Scientist: My target is a universal stress protein from Amycolatopsis, possibly only one domain of it. What does the surface under my 67-residue minibinder look like? Here are the starting sequences.
Target: MTTANQGDIVVGVDHSAISAAALRWAVSEAAVSGRQVVALRAWTFEPVYDLGAAVAGTPQTVADRERRQLDEVVGEVRAEHPGVAVRAELVEHSPTVALEEASKTASMLVLGSHGHNRLLKLLVGSVAEHCLREASCPVVVIPARTVPEPEKDEKPEPEPAAGYYPGPLL
Starting binder: QPLFGKDHSLPIETEEYRFSVYRAGKNEESYVRTAIPILERAIAKAKDEEERERLIKQLEEFREKYQ

Colleague: It is mostly greasy, with charge at the rim. The target's strand V139 to I142 runs through the middle, and the binder's strand pairs with it: S20 and Y22 make backbone H-bonds with V141 and V139. To one side is a target helix with W25, E29 and V32. W25 sits under the binder's Y17, F19 and I38, while R41 forms a salt bridge with E29. On the other side, the binder's L3 and F4 rest on R133 and L132. Small loop residues, A135 and P138, meet A24 and T34. Everything here, structures and outcomes alike, is computed; none of it has been measured.

Scientist: Would ordering R18M give me a better binder than I have now?

Colleague: No, an equivalent binder, by prediction. R18 is on the binder's strand, touching the target's P143 with R145, a like charge, close by. M18 keeps P143 and adds T146, and G25 gains a backbone H-bond with A135. Removing the like charge probably matters little here. The starting design remains the current lead, with R18.

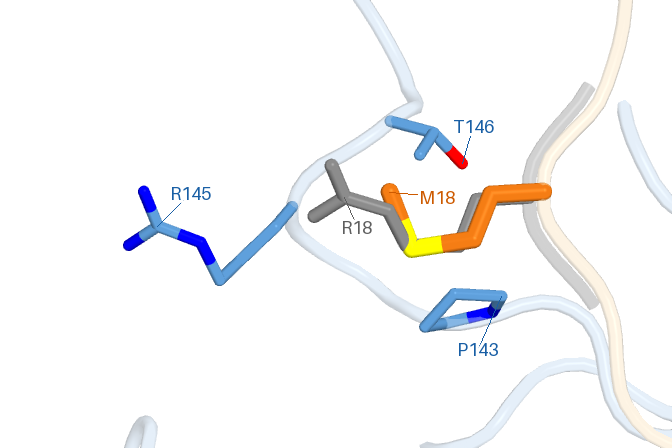
Close-up of R18M, with the old side chain in gray, the new one in orange and the target's P143, R145 and T146 in blue. In every panel, a dashed line is a polar contact in that particular model; a bond that most other predictions lack is treated as absent in the text.

Scientist: Any binding benefit from Y17V, Y22I and A24L together?

Colleague: None. It's a predicted liability, and a large one. Y17 sits on W25, Y22 covers L132, V139 and V141, and A24 rests on A135. V17 still reaches W25 and adds V140, but I22 and L24 hold nothing steadily. The binder also shifts: F19 leaves W25 and I142, and S20 loses its backbone bond with V141. Weaker strand pairing is a likely part of the cost, though the round can't say which edit is to blame. The current lead is unchanged.

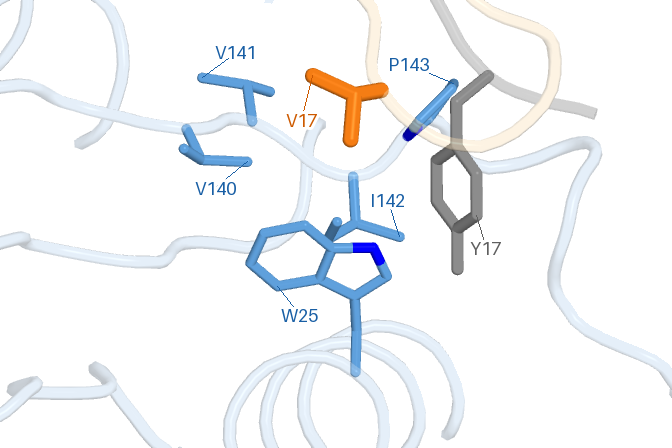
Close-up of Y17V, the old binder laid onto the new pose, with the target's W25, V140, V141, I142 and P143.

Scientist: Is the set Q1M, Y22L and R33I something I'd regret ordering, binding-wise?

Colleague: Probably; predicted binding gets much worse. Yet the contacts change only modestly. L22 keeps L132, V141 and the backbone bond with V139, losing just its packing on V139. M1, in the opening loop, settles on L123, which Q1 only grazed. I33, on the first helix, gives up a faint touch on N5. Those shifts don't explain so large a drop. None of the three is carried forward.

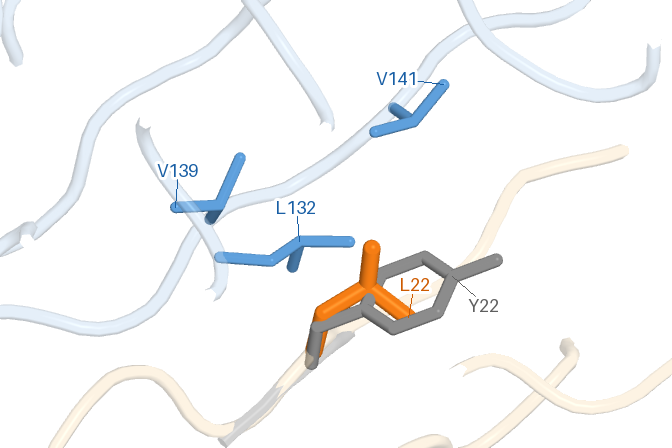
Close-up of Y22L, with the target's L132, V139 and V141.

Scientist: Would ordering S20L, on its own, improve on the current lead?

Colleague: No, a worse binder is predicted. S20 is in the middle of the binder's strand, and its backbone bond with V141 survives the edit. L20's side chain finds no partner of its own, however, and neighboring Y22 loses its packing on V141. My inference is that the bulkier leucine disturbs its neighbor without paying for itself. S20 stays.

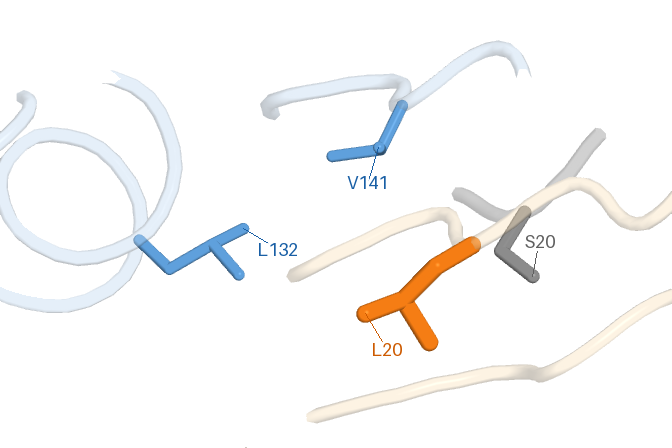
Close-up of S20L made alone, with the target's L132 and V141.

Scientist: Any binding benefit from S20L combined with F4K and R41V?

Colleague: None; the prediction is again worse than the current lead. K4 no longer rests on L132, as F4 did. L20 still has only the backbone bond with V141. V41, on the first helix, keeps V32 but loses the salt bridge to E29. A charged lysine is a poor match for greasy L132, and valine can't answer E29's charge, so both losses plausibly hurt. Their shares can't be separated, and all three edits are dropped.

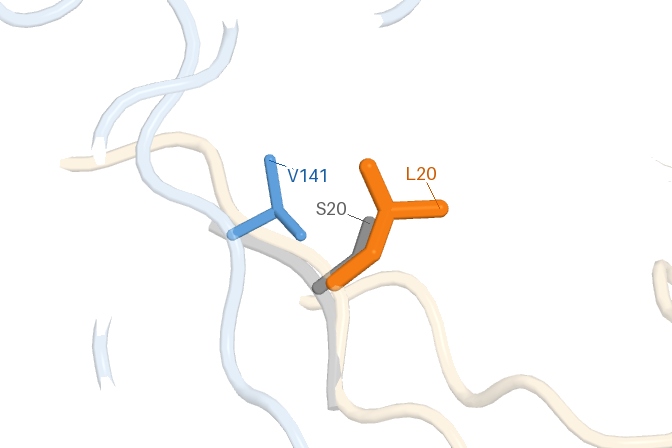
Close-up of S20L in the set with F4K and R41V, with the target's V141.

Scientist: Is A24K something I'd regret ordering?

Colleague: Probably; the predicted loss is large, and this edit stands alone. A24 is in the loop after the binder's strand, against A135. K24 actually touches more of the target, adding S136 and C137, so the contacts don't explain the result. One possibility is that a long, charged side chain suits this patch of small residues badly. The current lead keeps A24.

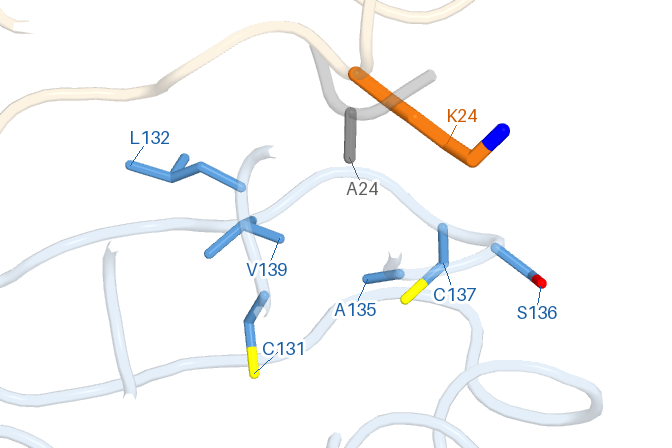
Close-up of A24K, with the target's C131, L132, A135, S136, C137 and V139.

Scientist: Would L3V, V21S and Y22M make a better binder than the current lead?

Colleague: No, a far worse one, according to the prediction. L3 rests on R133, V21 on V140, and Y22 on L132, V139 and V141. With all three changed, the model can't place the binder reliably, so there are no new contacts worth reading. V21S does put a small polar group against greasy V140, which may contribute. The current lead stands.

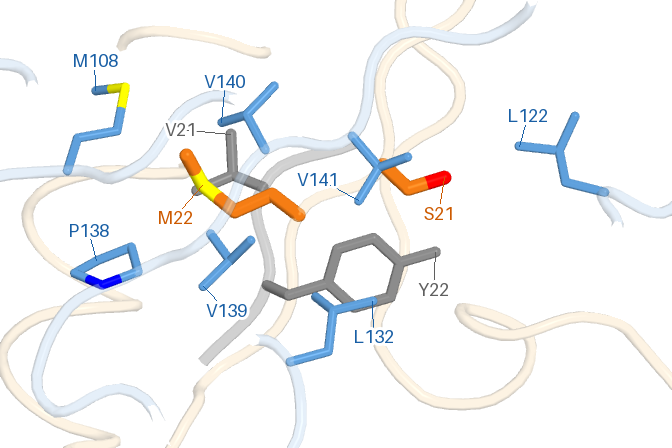
Close-up of Y22M and V21S, with the target's M108, L122, L132, P138, V139, V140 and V141.

Scientist: Any binding benefit from E16Y, S20Y and Y22W?

Colleague: None; it's a predicted liability, though not among the largest. That is odd on the contacts. E16, in the loop before the strand, touches nothing steadily, while Y16 packs on V147 and pairs with its backbone. Y20 keeps the V141 backbone bond. W22 loses V141, but its side chain gains an H-bond to the backbone of L132. R33 also picks up N5. The contacts don't account for the drop, and nothing is carried forward.

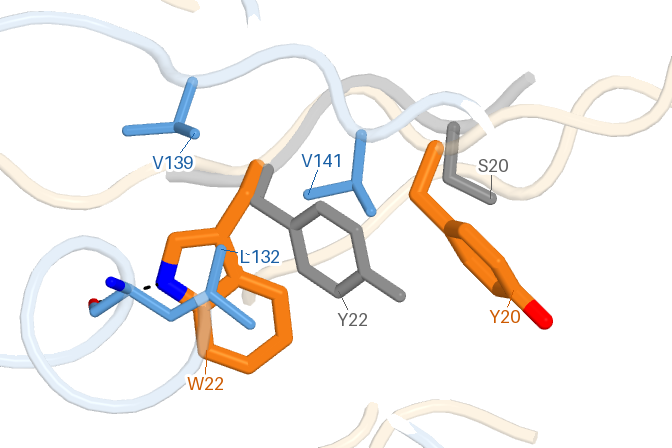
Close-up of Y22W and S20Y, with the target's L132, V139 and V141.

Scientist: Would I regret ordering R18L, T34M and R41L as a set?

Colleague: Probably; much weaker binding is predicted. In the current lead R18 touches P143, T34 on the first helix touches P138, and R41 holds E29 and V32. The new complex isn't modelled well enough to say what replaces those contacts. Leucine at 41 can't form the salt bridge with E29, which is a plausible part of the loss. All three positions stay as they were.

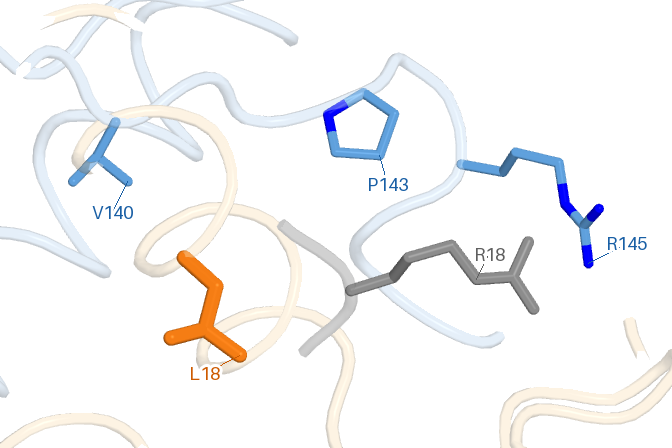
Close-up of R18L, the variant laid onto the earlier design's pose, with the target's V140, P143 and R145.

Scientist: Would ordering F4L, Y17F, S30A and Y31A give me a better binder?

Colleague: No, a much worse one is expected. F17 keeps W25 and adds I142 and T146. R18 gains R145, and A24 gains S136. Positions 30 and 31, at the start of the first helix, only graze P138 before and after. The clear loss is L4, which no longer holds L132; a smaller, non-aromatic side chain may simply cover too little there. With four edits at once, that stays a suspicion. The current lead is still the starting design.

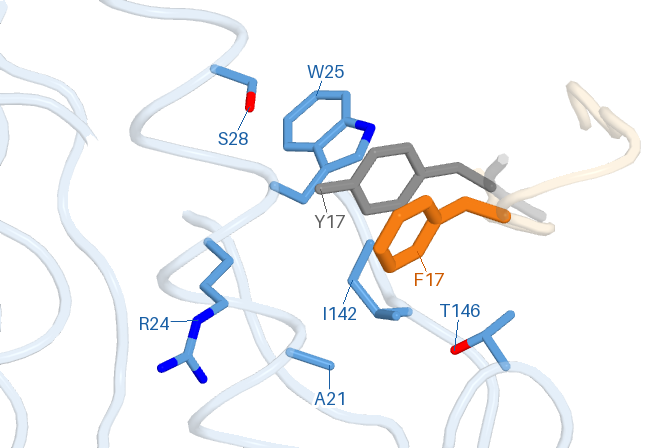
Close-up of Y17F, with the target's A21, R24, W25, S28, I142 and T146.

Scientist: Any binding benefit from R18Y, Y22V and R41H?

Colleague: Yes, a predicted benefit. Y18 keeps P143 without a like charge facing R145. V22 gives up V139 and V141 as packing partners but holds L132 and the backbone bond with V139. H41 trades the salt bridge for an H-bond to E29, and packs on E29 and V32. K45, further along the helix, gains an H-bond to S28. Keeping a polar partner for E29 probably helps, but the credit belongs to the set. All three edits join the current lead.

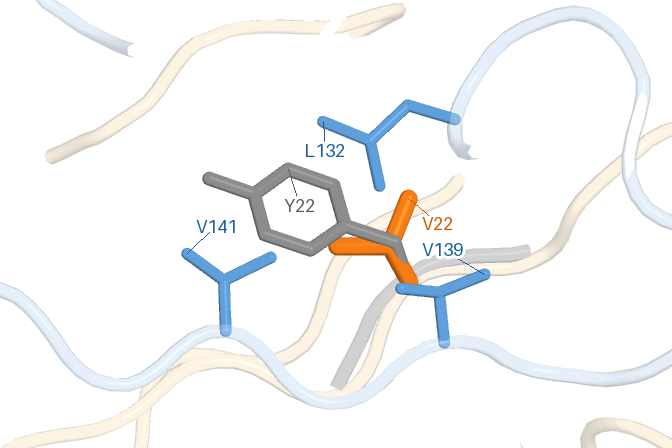
Close-up of Y22V, with the target's L132, V139 and V141.

Scientist: Is E53A something I'd regret ordering?

Colleague: Not really; predicted binding is about the same. E53 is on the binder's second helix and touches nothing steadily on the target, and neither does A53. Being away from the interface is the likely reason the edit is neutral. The current lead keeps E53.

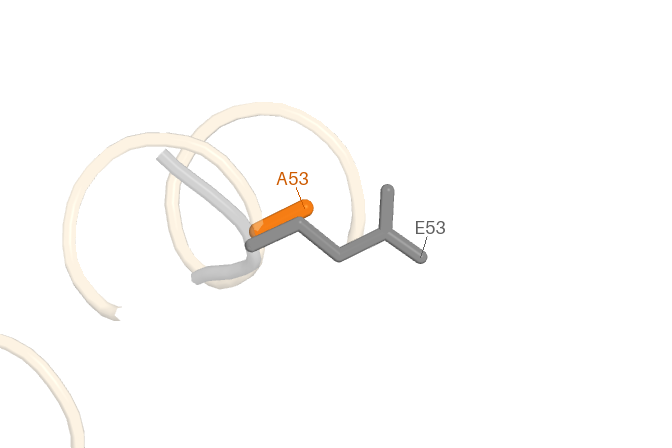
Close-up of E53A, where no target residue is close enough to be drawn.

Scientist: Would F4Y, E16L, S20F and H41N together beat the current lead?

Colleague: No, the prediction is a far worse binder. F4 now covers V124 as well as L132, S20 has its backbone bond with V141, and H41 holds E29 and V32. E16 has no steady contact. The four-edit version has no reliably modelled interface, so the contacts can't show which edit does the damage. None is kept.

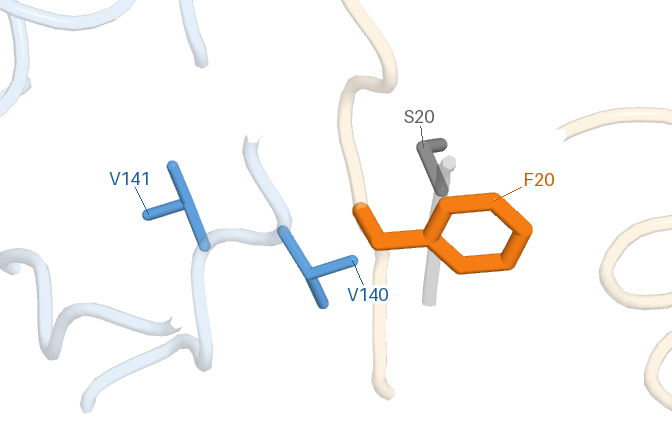
Close-up of S20F, with the target's V140 and V141.

Scientist: Any binding benefit from S20Y alone?

Colleague: Yes, a predicted benefit, and here the edit is isolated. Y20 keeps the backbone bond with V141 and adds packing on P143, which S20 doesn't reach. An aromatic ring against a proline is a favorable pairing, and that is the likely gain. L20 made no such contact. The same tyrosine sat in a losing set earlier, in different company. S20Y joins R18Y, Y22V and R41H in the current lead.

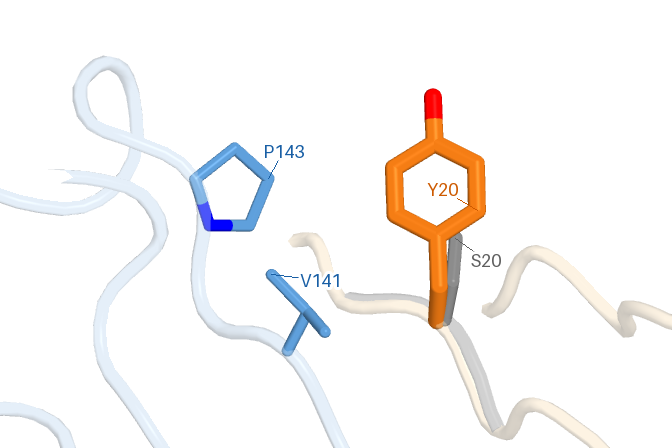
Close-up of S20Y, with the target's V141 and P143.

Scientist: Is the set L3I, E13D, Y20R and R33H one I'd regret?

Colleague: Probably; predicted binding falls a long way. D13, early in the binder's first strand, does gain a salt bridge with R145. Against that, R20 keeps only the backbone bond and loses P143, I3 merely grazes V124 and L132, and H33 drops its faint touch on N5. Replacing an aromatic ring with a positive charge near R145 plausibly hurts, though the edits weren't separated. Y20 stays, as do the other three originals.

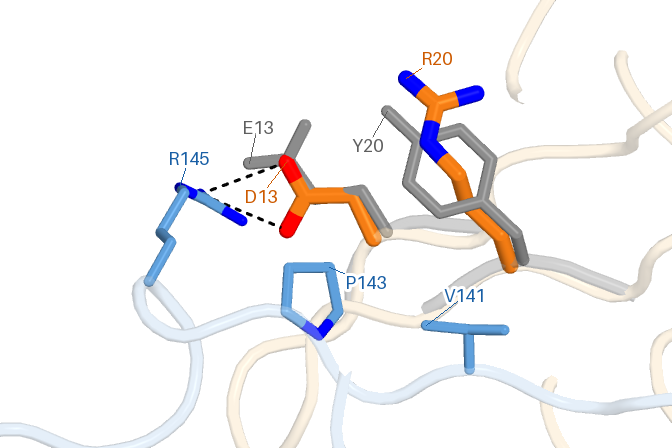
Close-up of Y20R and E13D, with the target's V141, P143 and R145.

Scientist: Would ordering H41L give me a better binder than the current lead?

Colleague: No, a worse binder, by prediction. L41 still packs on E29 and V32, but the H-bond to E29 is gone. K45 also loses S28, and both Y17 and the backbone of Y18 let go of T146. L3 gains L132, which evidently doesn't compensate. As a single edit, this suggests that a polar side chain facing E29 matters. H41 stays.

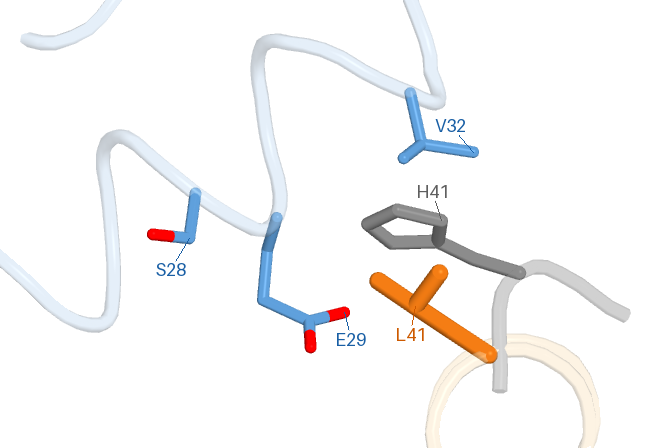
Close-up of H41L, with the target's S28, E29 and V32.

Scientist: Any binding benefit from P2D, S30A, Y31F and D48S?

Colleague: Yes, a predicted benefit, but not through the edited residues' own contacts. Positions 2 and 48, both in loops, touch nothing steadily before or after. A30 still packs on P138, and F31 still grazes it. Instead the binder shifts: L3 gains E129 and L132, and A24 gains S136, while Y17 loses T146 and Y18 loses both R145 and its backbone bond to T146. Better seating of the loops may be the reason, and no single edit can claim it. All four join the current lead.

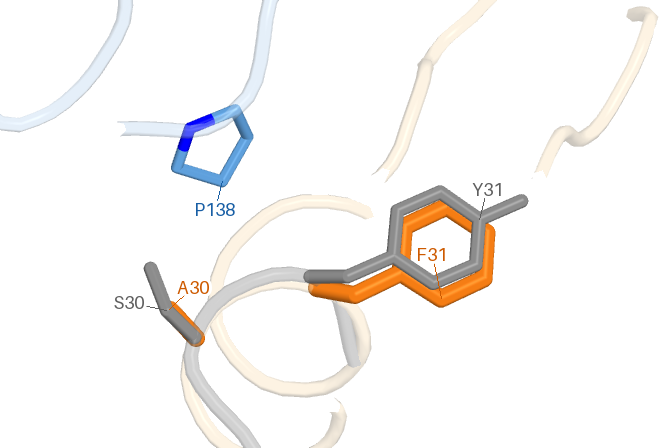
Close-up of S30A and Y31F, with the target's P138.

Scientist: Would I regret ordering F19W?

Colleague: Probably; a large predicted loss from one edit. F19, on the binder's strand, packs on W25, V140 and I142, and W19 keeps all three. The binder shifts, though, and A24 trades S136 and C137 for A135. Tryptophan's extra size may be more than this spot can take. The current lead keeps F19.

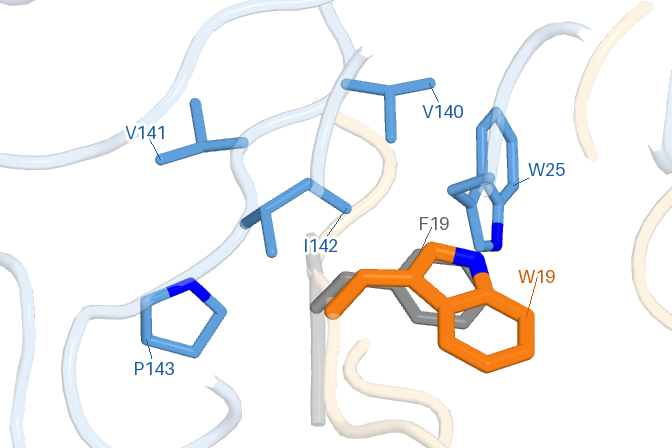
Close-up of F19W, with the target's W25, V140, V141, I142 and P143.

Scientist: And would A30E give me a better binder?

Colleague: No, a worse one is predicted. E30 keeps P138 and reaches N5, but the pose shifts: T34 loses M108 while I38 gains E29. A larger, charged side chain probably fits less well beside P138 than alanine does. A30 stays.

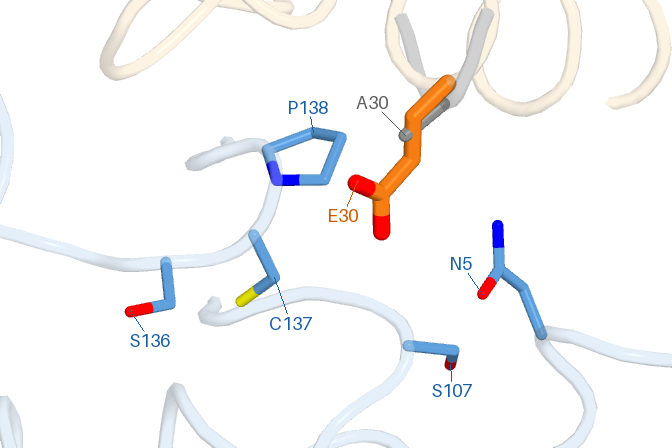
Close-up of A30E, with the target's N5, S107, S136, C137 and P138.

Scientist: So where does that leave the best design?

Colleague: With eight edits to the start: P2D, R18Y, S20Y, Y22V, S30A, Y31F, R41H and D48S. It is predicted to bind far better than the starting design.
Final binder: QDLFGKDHSLPIETEEYYFYVVRAGKNEEAFVRTAIPILEHAIAKAKSEEERERLIKQLEEFREKYQ

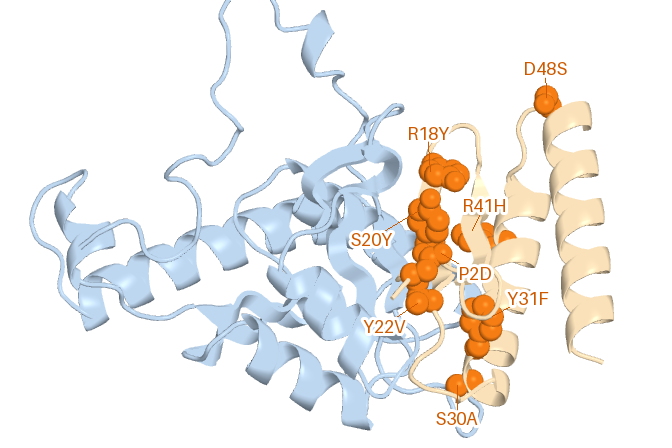
The whole final complex, target in pale blue and binder in pale orange, with the side chains that differ from the start as orange spheres.

Scientist: What does this target want from a binder?

Colleague: The predictions favor a greasy center with a polar contact at one edge. Keep F19 over W25, V140 and I142; tryptophan there looks costly on its own. Y17 and I38 share W25, and V21 covers V140. Keep the strand pairing with V139 and V141. At 20, tyrosine is favored and leucine alone is not. At 22, valine sits in the best design, while isoleucine, leucine, methionine and tryptophan appear only in losing sets, so that preference is tentative.

Keep 24 and 30 small: lysine at 24 and glutamate at 30 each lose alone. At 41, use a side chain that can bond with E29; histidine does, and leucine loses alone. L3 and F4 supply greasy cover around L132. Their replacements all came in losing sets, so be cautious there rather than certain. Position 18 looks more tolerant, since methionine alone changed nothing, and position 53 lies off the interface.

Above all, avoid charge or extra bulk where the fit is close, and don't judge an edit by added contacts alone: K24 touched more of the target and was still predicted to bind much worse.